Designing a minibinder against 2-hydroxymuconate tautomerase

An exposed β-strand offers backbone hydrogen bonds that almost any sequence could supply, so a binder must find its specificity in the surrounding side chains. On 2-hydroxymuconate tautomerase from Pseudomonadota, those side chains are a mixture of aliphatic, aromatic and charged groups, spread over the strand, a neighboring helix and nearby loops.

Target sequence: MPVIRVSWFNDKTDAIKAEVAAELTNVLVQKTGVDKKWVYVIFEDVKPTDWAVAGEIFSPPASSD

Starting minibinder, 81 residues: SPADYDFLRIEIDLGIPYTLLAVEIKDGHAIAVLEDEDGNVEELEIRLFADKGFEAIYVDVSVDGSVLTITALARKKPKHH

A model of the two together, with the target as the first chain:
Amino acid sequence: MPVIRVSWFNDKTDAIKAEVAAELTNVLVQKTGVDKKWVYVIFEDVKPTDWAVAGEIFSPPASSD
Amino acid sequence: SPADYDFLRIEIDLGIPYTLLAVEIKDGHAIAVLEDEDGNVEELEIRLFADKGFEAIYVDVSVDGSVLTITALARKKPKHH
Repeated sequence: MPVIRVSWFNDKTDAIKAEVAAELTNVLVQKTGVDKKWVYVIFEDVKPTDWAVAGEIFSPPASSD
Repeated sequence: SPADYDFLRIEIDLGIPYTLLAVEIKDGHAIAVLEDEDGNVEELEIRLFADKGFEAIYVDVSVDGSVLTITALARKKPKHH
């Protein structure tokens, strides 16, 4: 049973999530022939402040002075 | 800043084992050529970033058993001046 997991920053709208989910599902169905009722898409929204690269937080809090 | 970067990780469990034959990065898409255990070849085209003004600076595509993983980092094009 195909599962698609998408991890990205938490600034995505519900409309964009719906668009991406449909697009990824369609790619799998069109190319592999899997029945789309078995394709799951799971989004993991990550705050930029919860994301570190090279030991550094990806997005520090917005500047204040 | 976070407004200058975007990140994407896509994991696709295809349900059966595939071998990754080739990868092409083209027009903001990753195109993966996959071969199943019967020798059938499939081409998957996956859009990496929806937002205009970002350019990919790192893309990795791999297959481990039945799982295709795409990891991509994009940077917003810098302001001029």

The binder's first strand paired with the target's strand at V3, R5 and S7, while its fourth strand lay along the helix. All structures were computed, and each reported change in binding came from a prediction model's scoring of the interface, not from measurement. Every step was made on the current lead and compared with it.

1. The substitution I10K replaced a first-strand isoleucine that lightly touched target I4, R5, V6 and L24. Predicted affinity fell sharply, and the starting design remained the lead. The variant could not be placed confidently on the target, probably because a charge was too costly to bury in this largely nonpolar spot.

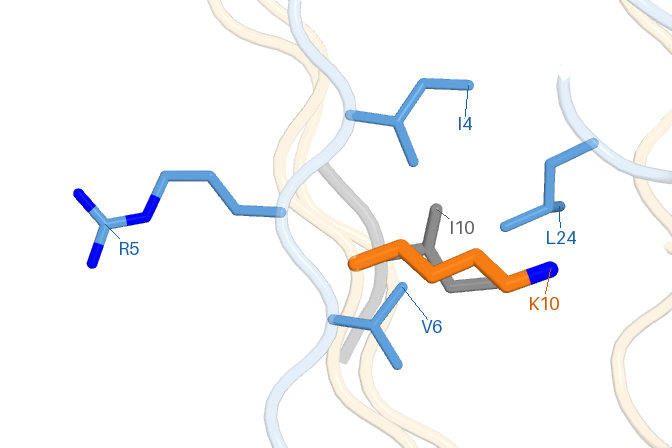
I10K beside target I4, R5, V6 and L24, with the old side chain gray, the new one orange and target residues blue. Dashes in these pictures mark polar contacts in a single prediction; the text counts only contacts that most of the models share.

2. In F7I/L14F, the old phenylalanine had rested against target F9 and W51, and the loop leucine had only grazed target L28. The pair was far superior by the score and became the current lead. Binder I7 kept the same aromatic partners, while F14 settled against target L28 and T32. Better filling of that patch was a plausible cause, although neither substitution was tested alone.

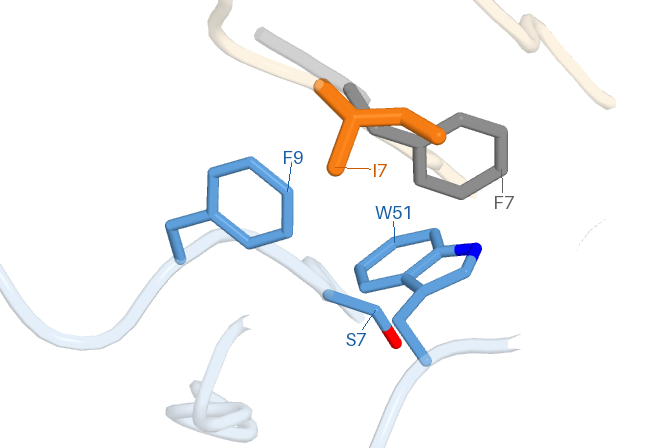
F7I with target S7, F9 and W51.

3. I46V/R47A altered the fourth strand, where I46 brushed target L24 and R47 formed salt bridges with target E19 and E23. This was expected to hurt badly and was dropped. V46 still brushed L24, but A47 made no lasting contact. Binder I12 also lost target L28, though I7 gained target F58. The missing salt bridges were the likeliest cost, but the shorter valine may have contributed.

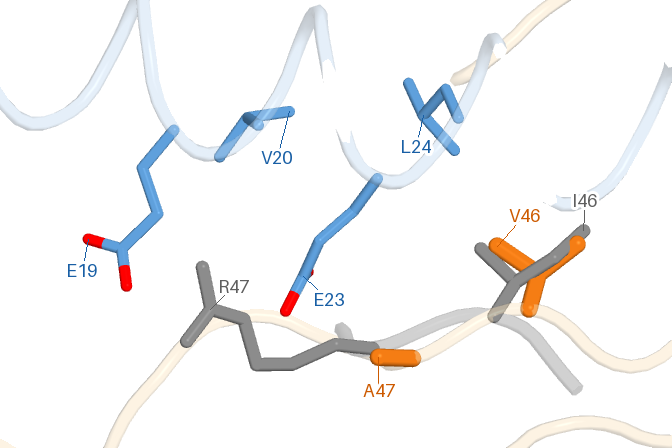
I46V/R47A with target E19, V20, E23 and L24.

4. F14I/E43F changed the ring lying against target L28 and T32, along with a glutamate whose backbone hydrogen-bonded to target K31. The variant was inferior by the score. F43 retained the backbone bond, whereas I14 scarcely reached L28 and T32, suggesting that this patch needed the larger side chain.

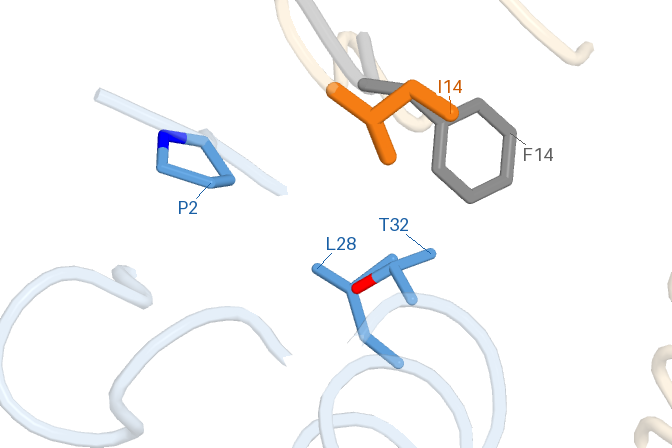
F14I with target P2, L28 and T32.

5. E11L replaced a first-strand glutamate paired through its backbone with target R5. Predicted affinity fell. Leucine preserved the pairing, so the contacts did not explain the loss, although a negative charge near the arginine may have been useful.

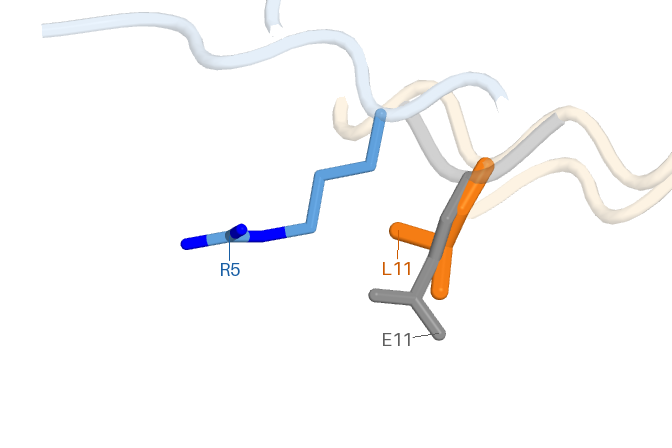
E11L with target R5.

6. L44E exchanged a fourth-strand leucine that leaned on target V27 and K31. The substitution was expected to hurt. Yet E44 kept both contacts and added a salt bridge to K31, which binder F14, Y18 and L34 now also touched. The ion pair perhaps failed to repay the cost of stripping water from a carboxylate.

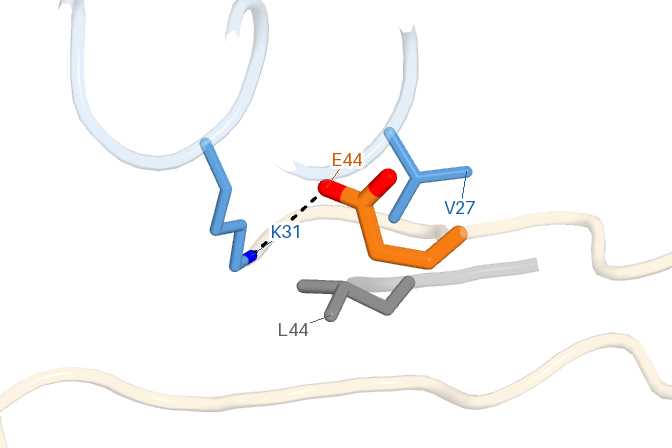
L44E with target V27 and K31.

7. D6L/E43D involved an aspartate that formed a salt bridge with target K12 near the like-charged target D11, and the glutamate whose backbone bonded to target K31. Predicted affinity fell steeply. L6 only skimmed K12, D43 kept the backbone bond, and binder I7 gained target F58. Losing the salt bridge probably mattered most, though this step did not isolate it.

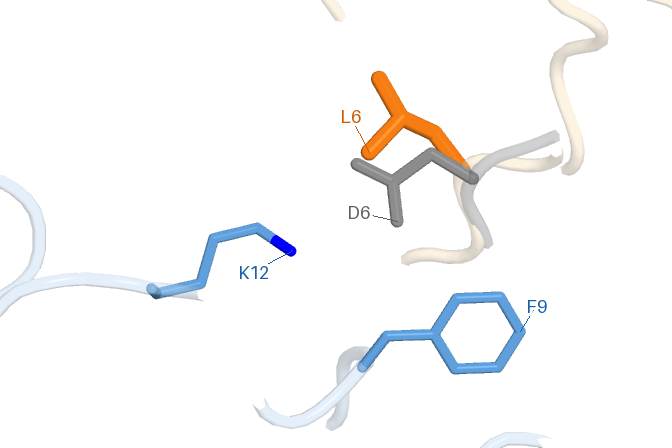
D6L with target F9 and K12.

8. D51P changed a binder loop residue with no stable target contact. Superior by the score, this variant became the current lead. The proline made no steady contact either, but nearby binder F49 now lay against target V20, E23 and L24. Proline restricts the backbone, so it may have shaped the loop to present that ring to the helix.

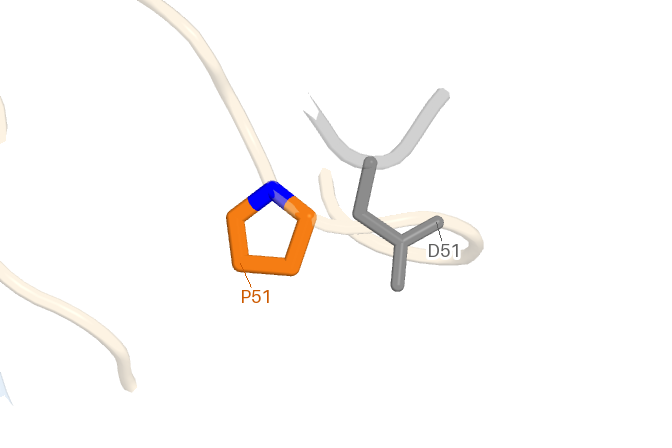
D51P, with no target residue close enough to draw.

9. E43R reversed the charge of the residue whose backbone bonded to target K31. Predicted affinity was essentially unchanged, and the lead stood. The bond persisted, as it had with phenylalanine and aspartate, consistent with an interaction indifferent to the side chain.

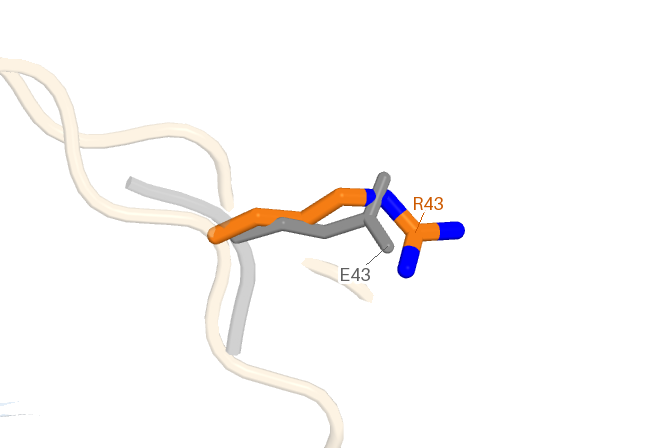
E43R, with no target residue within drawing range.

10. E42I replaced a fourth-strand glutamate in glancing contact with target K31. Predicted affinity rose, and the substitution was carried forward. Isoleucine touched target K31 and T32 only lightly, so the contacts explained little. A β-branched residue may have steadied the strand or better suited the edge of the nonpolar interface.

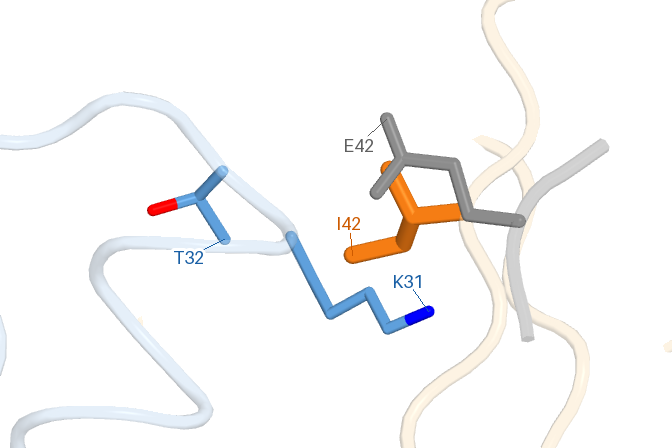
E42I with target K31 and T32.

11. A74F enlarged a sixth-strand alanine that had no persistent contact with the target. The variant was about level with the lead by the score and was set aside. The ring found no partner, so its extra surface presumably went unused.

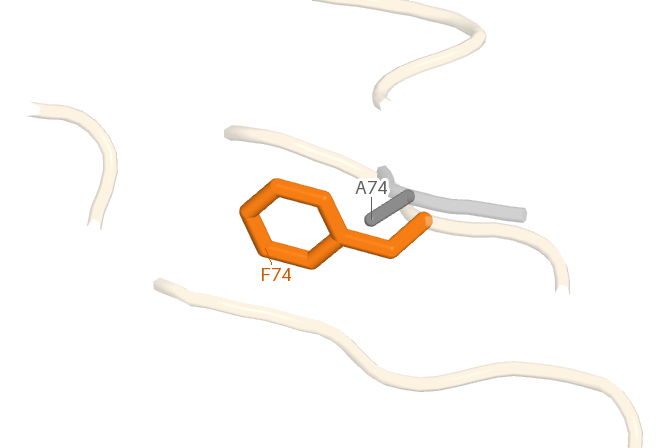
A74F, with no target residue near enough to show.

12. Y58R replaced a fifth-strand tyrosine of the binder that lay outside the interface. It was expected neither to help nor to hurt and was not kept. Arginine likewise failed to engage the target, the likely reason for the tie.

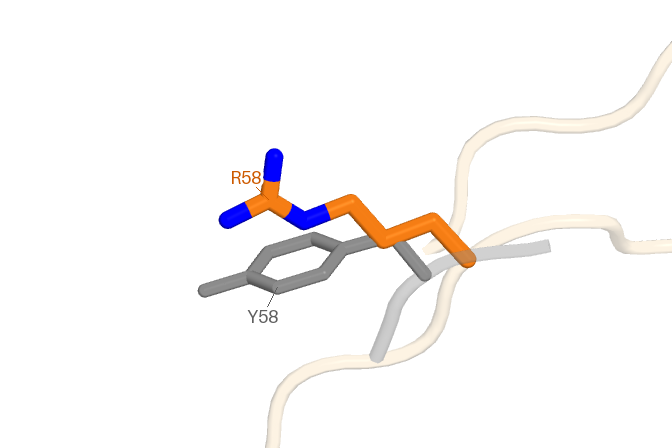
Y58R, with no target residue close enough to appear.

13. D13L altered a first-strand aspartate paired through its backbone with target V3. Predicted affinity held steady, and the lead kept its aspartate. L13 maintained the pairing, which seemed to be this position's main role. A new salt bridge between binder E11 and target R5 brought no net gain.

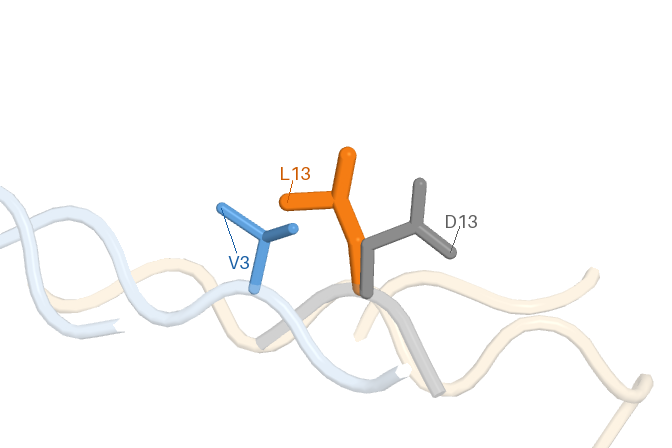
D13L with target V3.

14. L8S/L44F replaced leucines that sat against target W8 and K31, respectively. By the score, the result was inferior. S8 merely grazed target S7, W8 and W51, while F44 spread over target V27, L28 and K31. Binder I10 and E43 gained contacts, but I12, I46 and F49 lost their packing with target L28, V27 and V20, respectively. Either poorer cover of W8 or crowding by the new ring could have been responsible.

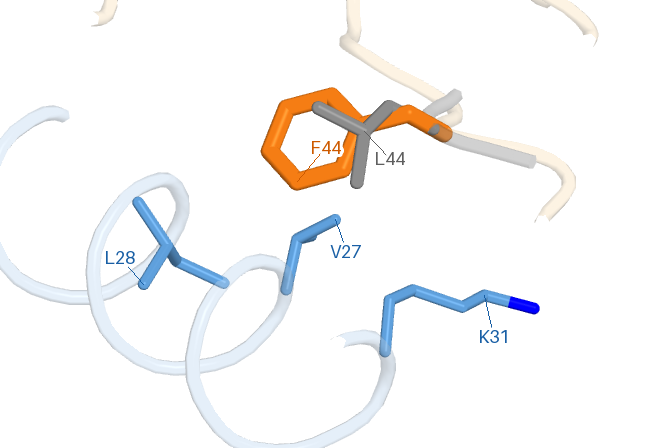
L44F with target V27, L28 and K31.

15. D13A shortened the aspartate opposite target V3. The score hardly moved, leaving the lead in place. Alanine preserved the strand pairing just as leucine had, supporting the inference that this position worked through its backbone.

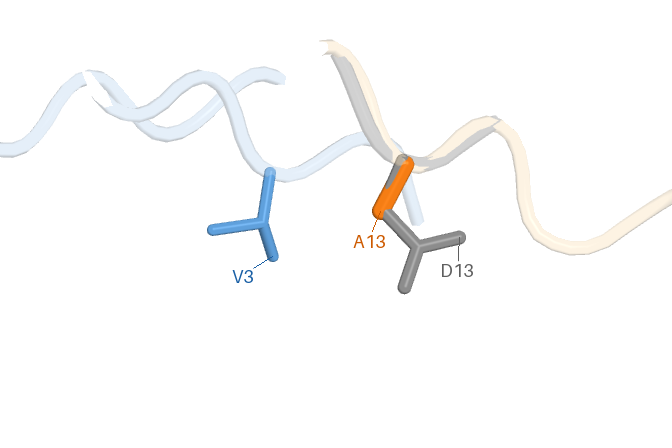
D13A with target V3.

16. L44K put lysine in place of the leucine resting on target K31. Predicted affinity fell. K44 hydrogen-bonded to the backbone of target V27 and Q30 and lay against V27, but no longer against K31. Target L24 also exchanged binder I46 for I10. Since both charges had fared poorly here, a nonpolar side chain appeared to fit better.

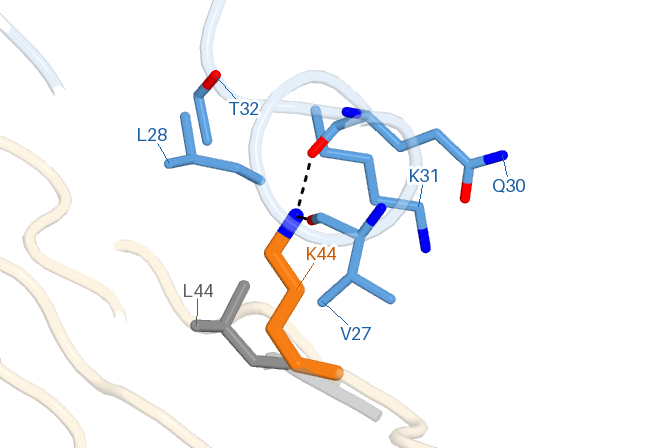
L44K with target V27, L28, Q30, K31 and T32.

17. E45I changed a fourth-strand glutamate that just reached target V27. The predicted effect was negligible, and it was not adopted. I45 remained equally peripheral, while binder I46 lost its packing with target L24 and V27. The added hydrophobic surface apparently had little to cover.

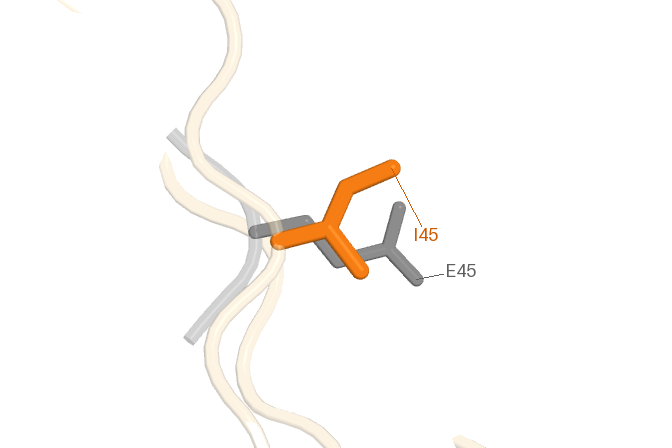
E45I, with no target residue near enough to draw.

18. I7P replaced the first-strand isoleucine nestled against target F9 and W51. It was expected to help and joined the lead. P7 kept those partners and added target F58, although binder F49 lost target V20. Proline's compact ring often sits well against aromatic faces, and its rigidity may also have favored the bound shape.

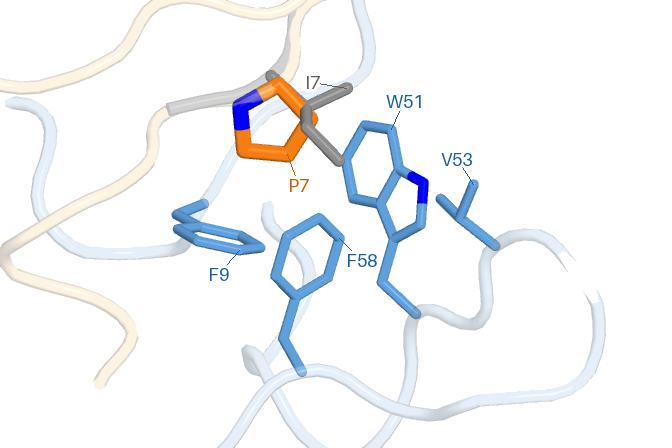
I7P with target F9, W51, V53 and F58.

The best design overall carried F7P/L14F/E42I/D51P relative to the start. It was far superior to that design by the score, and its interface was predicted with confidence.

Final sequence: SPADYDPLRIEIDFGIPYTLLAVEIKDGHAIAVLEDEDGNVIELEIRLFAPKGFEAIYVDVSVDGSVLTITALARKKPKHH

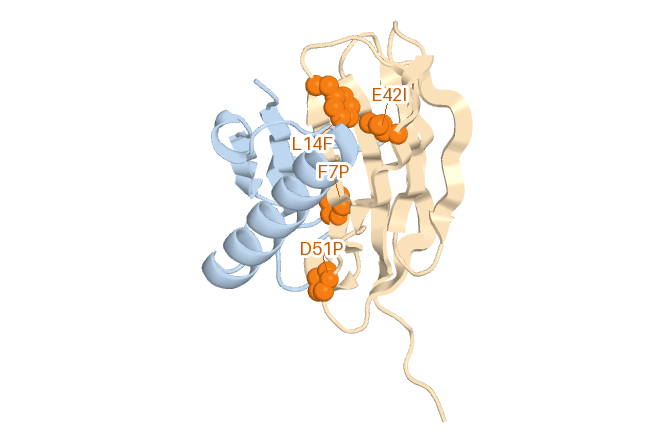
The final complex, with the target pale blue, the binder pale orange and side chains that differ from the start as orange spheres.

The predictions favored a binder that paired with the target's strand through the backbone of positions 9, 11 and 13, with nonpolar side chains alongside: L8 against target W8, isoleucine at 10, and I12 against target I4 and L28. They preferred proline at 7 among target F9, W51 and F58, and probably a large ring at 14 near target T32. Along the helix, they favored isoleucine at 42 and leucine at 44, with I46 covering target L24. Proline at 51 seemed to act indirectly through binder F49, though that ring ended up against target W8, K12 and I16.

Charge appeared useful in specific places: binder D6 facing target K12, R47 facing target E19 and E23, and perhaps E11 near target R5. Binder positions 13, 43, 45, 58 and 74 tolerated the single substitutions tried. The predictions argued against lysine at 10, leucine at 11 and either charge at 44. Less certainly, because those substitutions came in pairs, they also argued against shrinking the side chains at 8 and 14 or giving up the salt bridges at 6 and 47.